# Reshaping a nanobody against a DUF5615 protein

The surface this nanobody covers joins the end of a helix, a short acidic loop and a beta strand, with a hydrophobic patch alongside. It belongs to a DUF5615 domain-containing protein from Nitrosopumilales.

Target sequence: MSDIEFLIDENILGLDRFLDGYEIKYRKIGDPDCPKRGSKDPEVAKFAQKNKLVVLTNDDKLTKQCDLLDVEYLFMDLRDFAKKVNEYSKSH

Starting nanobody: EVQLVESGGGLVQTGDSLRLSCAASGSTFTINSMAWFRQAPGKQRELVARVGQGGVAVYADFAKVRFTISRDTAKQTVYLQMSSLRPEDTAVYYCAVRVLLRDYWGQGTQVTVSS

The predicted pose of the binder on its target:
């Protein structure tokens, strides 16, 4: 069981149902004690910093704010998936 | 267990350049930030620069013009390029990394700048 708590960014909120299967601690953008949906990236990063949360996101702009504030994050890089699509499209 | 090996320190003259390296090993997880700190005799340890996963660097005011931090993710190595060195840059330079919300520190490497 991990001591780490995560913050799910609004762009990937659907991740929560998959994390529940692993007993992972997390909060989500839009939860009562969290920034509202539509909150600016600096506010999200500052919230994560204050609460020592690891940010889960696919948003490049948010990761830049996290770097500036020394906030840890896991980045889902959609460019990796796009490379797979491109390779598939070229192989037929 | 994360282990840090610093290198590149030494004795140099005012105006010289020096490149510090720090290789991290033993982490199975992405290293969040990699940083250089320094501690001069009689002073508190201070941040020189840090660089995040995405390559965004943050510098102390004294370092902004003369120092450059960079990282090589494949080698899990962080570098500090120091230029136009001055006697006031004399300090023990420490590598630090953050993994899974934990900070790990190197043993430090001495940089001495003579006039």
């Amino acid at each position: 069981m991990s001591d780490i708590e995560f913050l799910i960014d609004e762009n990937i909120l659907g991740l929560d149902r998959f994390l529940d299967g692993y007993e992972i601690k997390y909060r989500k953008i839009g939860d009562p004690d969290c920034p509202k949906r539509g909150s600016k990236d600096p506010e999200v990063a500052k919230f994560a910093q204050k609460n020592k949360l690891v940010v889960l996101t696919n948003d490049d702009k948010l990761t830049k704010q996290c770097d500036l504030l020394d906030v840890e994050y896991l980045f889902m890089d959609l460019r990796d998936f796009a490379k797979k699509v491109n390779e598939y499209s070229k192989s037929h | 267990e994360v282990q840090l090996v610093e290198s590149g320190g030494g004795l140099v003259q005012t105006g010289d350049s020096l490149r510090l390296s720090c290789a991290a090993s033993g982490s199975t997880f992405t290293i969040n930030s990699m940083a250089w700190f320094r501690q001069a005799p009689g002073k508190q340890r201070e941040l020189v620069a840090r660089v995040g996963q995405g390559g965004v660097a943050v510098y102390a005011d004294f370092a902004k013009v003369r120092f450059t931090i960079s990282r090589d993710t494949a080698k899990q190595t962080v570098y500090l390029q120091m230029s136009s060195l001055r006697p006031e840059d004399t300090a023990v330079y420490y590598c630090a990394v953050r993994v899974l919300l934990r900070d790990y520190w190197g043993q430090g490497t001495q940089v001495t700048v003579s006039s």

Numbering is sequential along each chain and follows no antibody scheme. All structures and effects on binding here come from a predictive model, with none measured in a laboratory.

At the start, the binder's CDR1 meets the target's D70 and E72. CDR2 lies along the helix at K64, D67 and L68 and reaches D70 and Y73, while CDR3 touches I4, V54, D70 and E72. Each variant makes its swaps in the incumbent, the best design so far, and is compared with it.

## 1. G54R/A57T

In CDR2, G54 hydrogen-bonds through its backbone to the target's D67 and Y73, while A57 has no steady contact. What happens with arginine and threonine here?

Prediction: The pair is computed to be neutral, and the starting design stays. R54 forms a salt bridge with the target's D60, bonds to T63 and packs against the helix and F75. Losing the Y73 bond and approaching the target's positive R79 may cancel those gains. T57 stays off the interface.

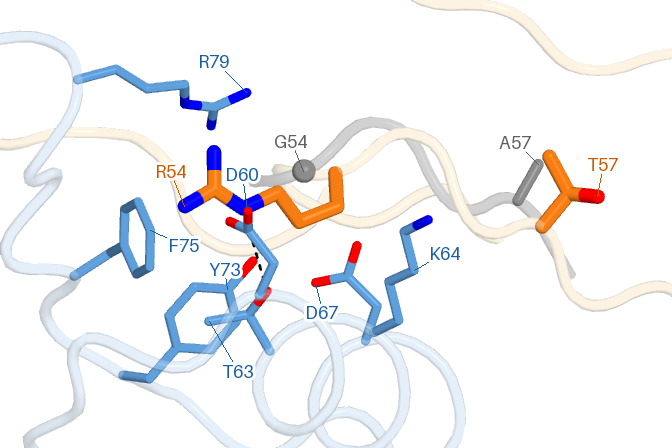
G54R/A57T near the target's D60, T63, D67 and R79, with old side chains gray, new ones orange and target residues blue. These views use one predicted model apiece and draw its polar contacts as dashes; only those that persist from model to model count as bonds in the text.

## 2. G54I/L100K

G54 makes those same backbone bonds, and L100 in CDR3 packs on the target's I4 and bonds to E72 through its backbone. How do isoleucine and lysine compare?

Prediction: This variant is computed to be strongly unfavorable, with no reliable placement on the target. Lysine may bring charge to a greasy patch, or branched isoleucine may strain CDR2.

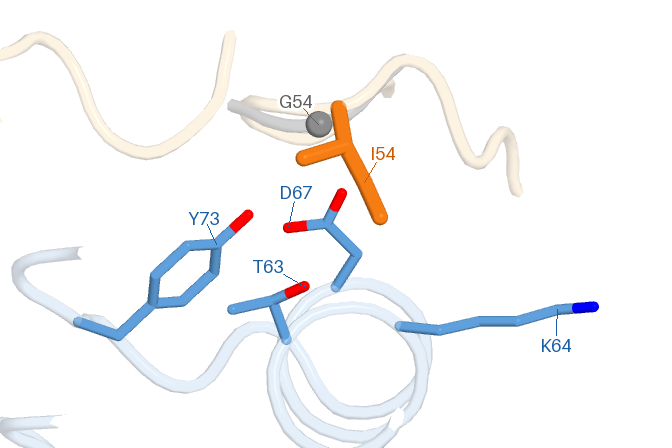
G54I beside the target's T63, K64, D67 and Y73.

## 3. Q53L/V58I

In CDR2, Q53 packs on the target's Y73, bonds to its backbone, and uses its own backbone to bond to D67. V58 rests on L68. What do leucine and isoleucine do?

Prediction: The swaps are computed to be favorable, giving a new incumbent. L53 packs on the target's Y73 and F75 and makes a backbone bond to Y73, while I58 only grazes L68. Elsewhere, the binder's F29 reaches L74, N32 packs on Y73 and G54 bonds to K64, though S33 loses its bond to D70. Leucine plausibly suits the aromatic pair, but neither swap is tested alone.

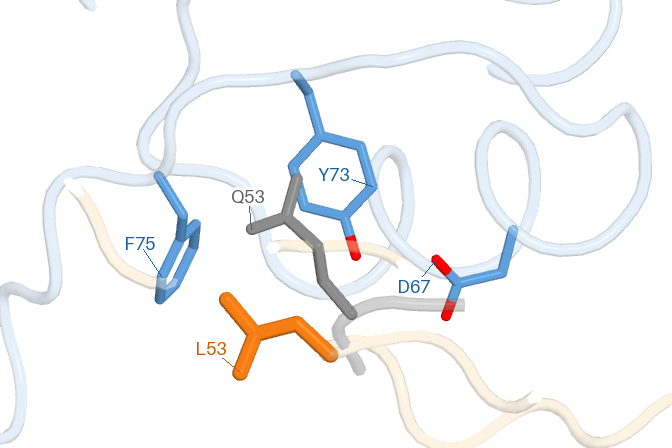
Q53L with the target's D67, Y73 and F75.

## 4. R50D/L100A

R50 in CDR2 forms a salt bridge with the target's D70 and bonds to the backbone of D67 and L68. L100 now packs on both I4 and F6. What follows from reversing one charge and shortening the leucine?

Prediction: The effect is computed to be very unfavorable, and the model cannot settle on a complex. Aspartate would probably repel the target's D70, and alanine would leave the hydrophobic patch less covered.

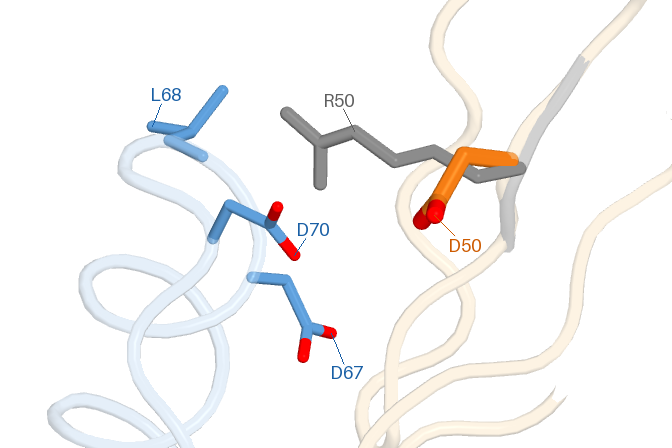
R50D overlaid on the incumbent's pose, near the target's D67, L68 and D70.

## 5. V56I/L100Y

V56 in CDR2 lies against the target's K64, D67 and L68, and L100 against I4 and F6. How does the interface respond to larger side chains at both?

Prediction: Enlarging them is computed to be highly unfavorable, leaving the binding mode uncertain. Either site may be too snug for the added bulk.

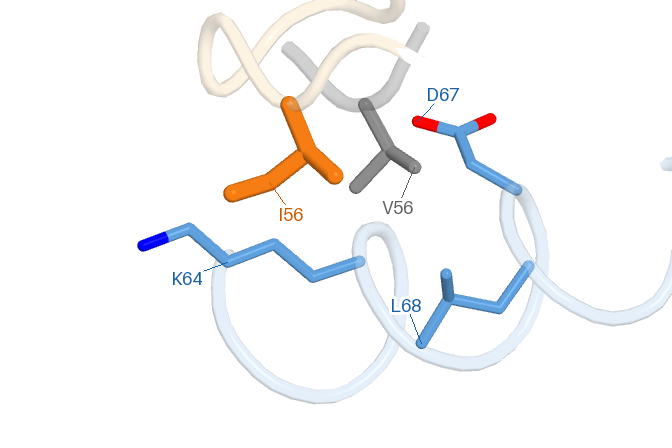
V56I against the target's K64, D67 and L68.

## 6. G52F/L100R

G52 in CDR2 just brushes the target's D67 and Y73, while L100 covers I4 and F6. What about phenylalanine and arginine?

Prediction: No trustworthy pose emerges, and the pair is computed to be strongly unfavorable. The ring may crowd CDR2, and arginine may suit the hydrophobic patch poorly. Every swap of L100 has come with another, so its role remains an inference.

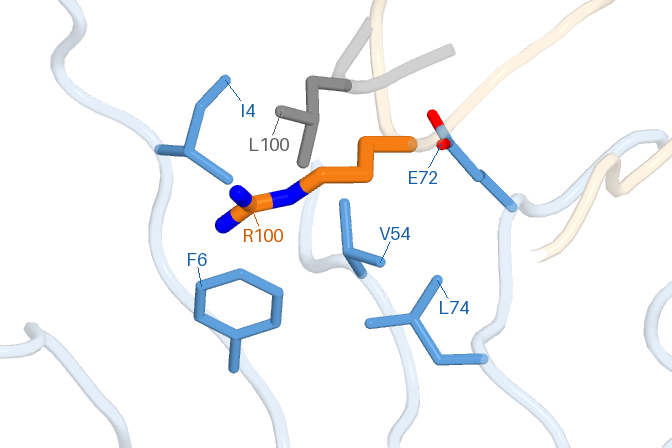
L100R overlaid on the incumbent's pose, near the target's I4, F6, V54 and E72.

## 7. V56D/V99K

V56 packs on the target's helix, and V99 in CDR3 makes glancing contact with E72. What does a charge at each position do?

Prediction: The charges are computed to be very unfavorable, and the docking becomes unreliable. Lysine could in principle pair with the target's E72, but aspartate would sit beside acidic D67 and nonpolar L68, a likely mismatch.

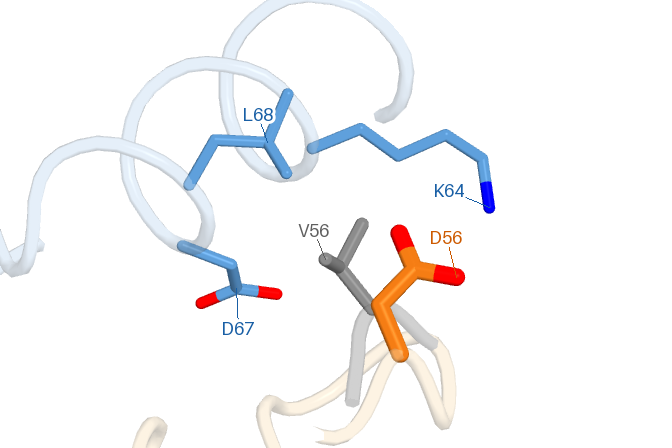
V56D facing the target's K64, D67 and L68.

## 8. N32F/S33R

In CDR1, N32 packs on the target's E72 and Y73 and bonds to the Y73 backbone. S33 hardly reaches D70. How do phenylalanine and arginine fare?

Prediction: They are computed to be unfavorable. F32 spreads across the target's D70 through Y73, and R33 forms a salt bridge with D70. However, the binder's positions 32 and 53 both lose their bonds to Y73, F29 leaves L74, and L100 leaves F6. The new contacts apparently fail to repay that looser hold on the strand.

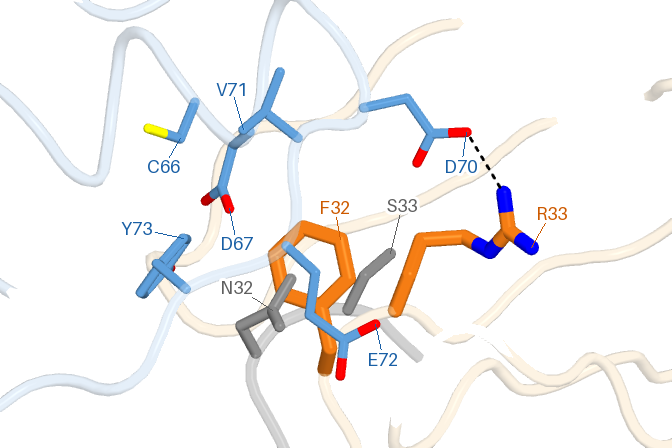
N32F/S33R beside the target's D70, V71, E72 and Y73.

## 9. V99A/L101S

V99 skims the target's E72. L101 packs on the target's I4 and V54 and bonds to E72 through its backbone. What happens when both CDR3 side chains shrink?

Prediction: Shrinking them is computed to be heavily unfavorable, with no convincing complex. Small, polar serine probably cannot replace leucine's hydrophobic packing, though V99 may also support the loop.

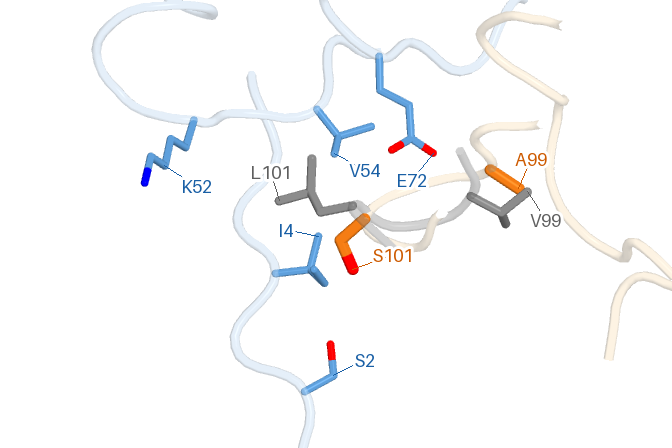
V99A/L101S overlaid on the incumbent's pose, near the target's I4, V54 and E72.

## 10. N32Y/L53F

N32 and L53 both bond to the target's Y73, and L53 also packs on F75. What do two aromatic rings make of this aromatic surface?

Prediction: The outcome is computed to be strongly unfavorable, and the binder's position is left in doubt. Both rings would converge near the target's Y73, where they may lack room.

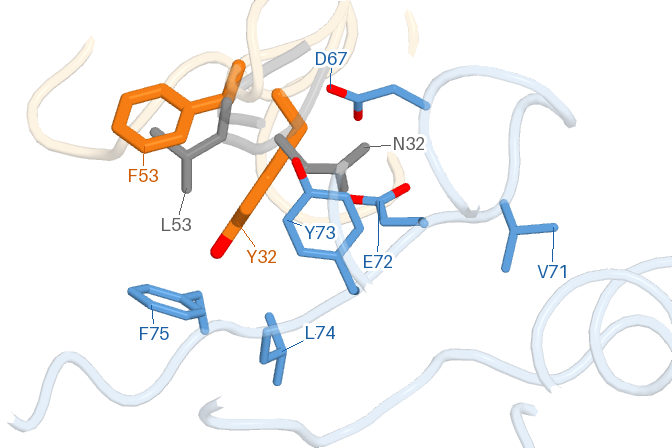
N32Y/L53F along the target's E72, Y73, L74 and F75.

## 11. L53Y/V99S

L53 lies on the target's Y73 and F75, while V99 has only marginal contact with E72. How does a hydroxyl-bearing residue at each site compare?

Prediction: Together they are computed to be very unfavorable, yielding no dependable pose. A ring may fit position 53 poorly, or CDR3 may need valine for its shape.

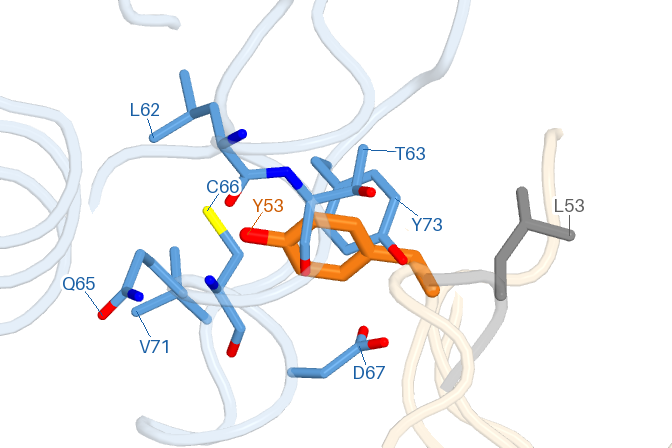
L53Y overlaid on the incumbent's pose, near the target's T63, C66, D67 and Y73.

## 12. G52S/R98Y

G52 sits at the edge of contact with the target's D67 and Y73, and R98 in CDR3 forms a salt bridge with D70. What if they become serine and tyrosine?

Prediction: This combination is computed to be markedly unfavorable, and the model finds no clear way to seat it. Tyrosine cannot keep the salt bridge, and even serine might be cramped at position 52.

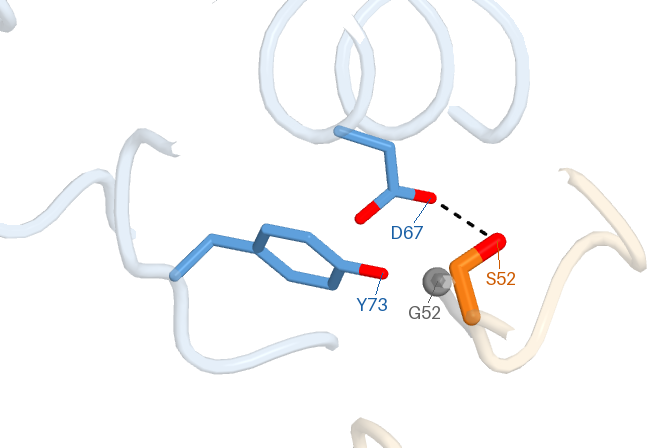
G52S next to the target's D67 and Y73.

## 13. F29Y/N32S

In CDR1, F29 packs on the target's L74, while N32 touches E72 and bonds to the Y73 backbone. What comes of adding a hydroxyl to one and shortening the other?

Prediction: The pair is computed to be strongly favorable and becomes the incumbent. Y29 packs on the target's L74 and F75 and bonds to the F75 backbone. S32 gives up E72 but keeps the bond and packing at Y73, and the binder's V56 gains a backbone bond to D67. Tyrosine seems to extend the grip along the strand, and compact serine may allow a closer fit. Their separate shares are unknown.

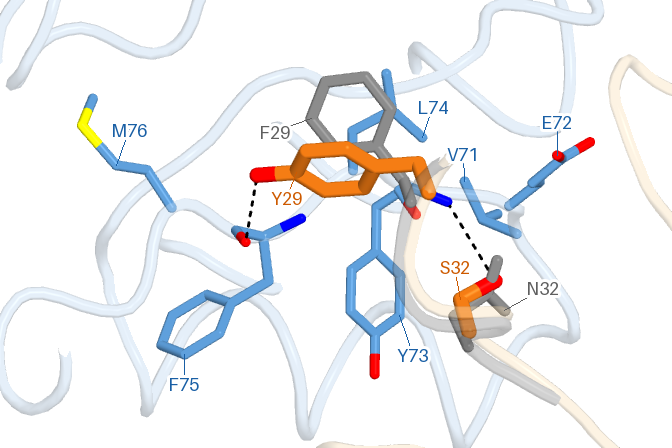
F29Y/N32S along the target's E72, Y73, L74 and F75.

## 14. S32L/G54A

S32 bonds to the target's Y73 backbone, and G54 makes backbone bonds to K64, D67 and Y73. How do leucine and alanine perform?

Prediction: The change is computed to be very unfavorable, with no well-defined complex. Leucine's side chain cannot make serine's hydrogen bond. Alanine might disturb CDR2, although position 54 accommodates arginine in variant 1.

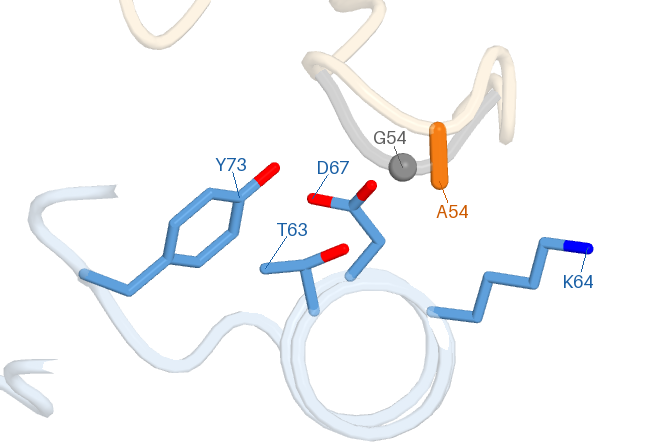
G54A near the target's T63, K64, D67 and Y73.

## 15. V56T/I58V

V56 packs on the target's K64, D67 and L68 and makes a backbone bond to D67, while I58 grazes L68. What is the effect of threonine and valine?

Prediction: The effect is computed to be roughly neutral, so the incumbent stays. T56, similar in shape to valine, still packs on the target's D67 and L68, and V58 rests on L68. Yet position 56 loses its K64 contact and D67 bond, and G54 loses its backbone bonds. The contacts do not explain why this costs so little.

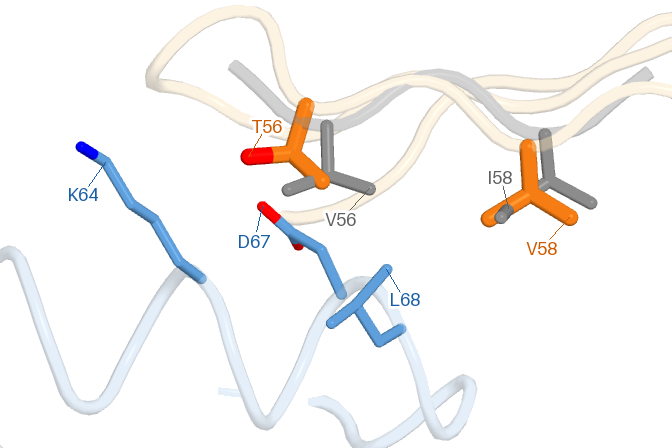
V56T/I58V against the target's K64, D67 and L68.

## 16. S32H/G54R

S32 holds the target's Y73 backbone, and G54 bonds to K64, D67 and Y73. How do histidine and arginine work together?

Prediction: The variant is computed to be strongly unfavorable. R54 again pairs with the target's D60 and approaches R79, and the binder's S33, L53 and R98 gain hydrogen bonds. H32 packs on E72 and Y73 without serine's bond, while Y29 loses L74 and F75 entirely. Histidine may push CDR1 off the strand, though arginine's earlier neutral result comes from a different background and does not clear it.

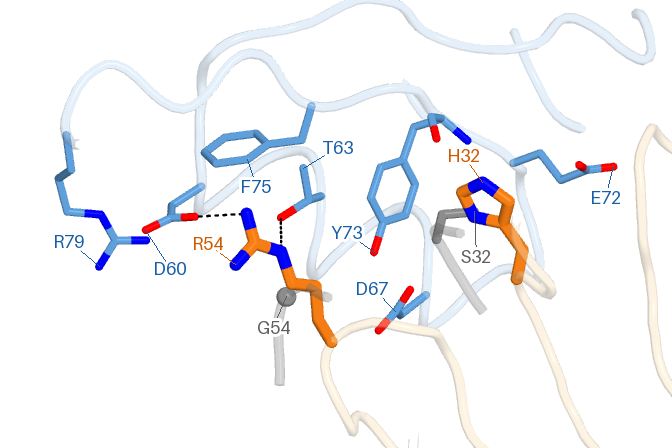
S32H/G54R with the target's D60, T63, E72, Y73 and R79.

## What this target wants

The best design is variant 13, carrying F29Y/N32S/Q53L/V58I. It is computed to be far more favorable than the start, with a confidently modelled interface.

Final nanobody: EVQLVESGGGLVQTGDSLRLSCAASGSTYTISSMAWFRQAPGKQRELVARVGLGGVAIYADFAKVRFTISRDTAKQTVYLQMSSLRPEDTAVYYCAVRVLLRDYWGQGTQVTVSS

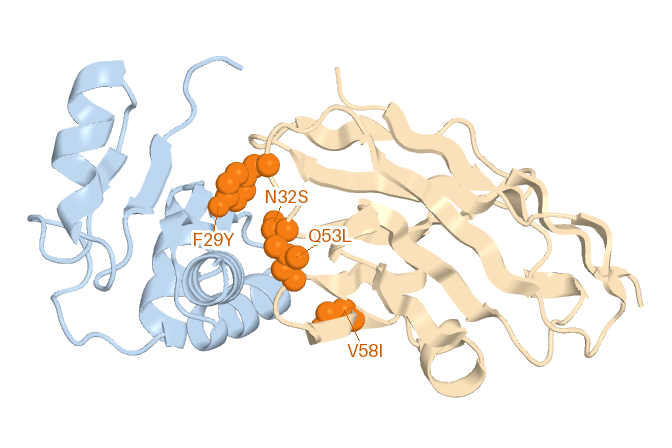
The final complex, with the target pale blue, the binder pale orange and side chains that differ from the start as orange spheres.

Because the swaps come in pairs, each position's preference is an inference. Along the target's Y73 to F75, the predictions favor tyrosine at binder position 29, a small hydrogen-bonding residue at 32 and leucine at 53. They favor keeping the binder's R50 and R98 against the target's D70, and its L100 and L101 on the target's I4, F6 and V54.

Against the target's helix, they favor glycine at binder position 52 and a valine-sized, uncharged residue at 56. Glycine at 54 is never bettered, and 58 accepts valine or isoleucine.

The predictions disfavor bulky side chains at binder positions 32 and 52, rings at 53, acids facing the target's D67 or D70, and replacements within the binder's R98 to L101. Above all, they argue against trading away the hold on the target's strand for an extra salt bridge.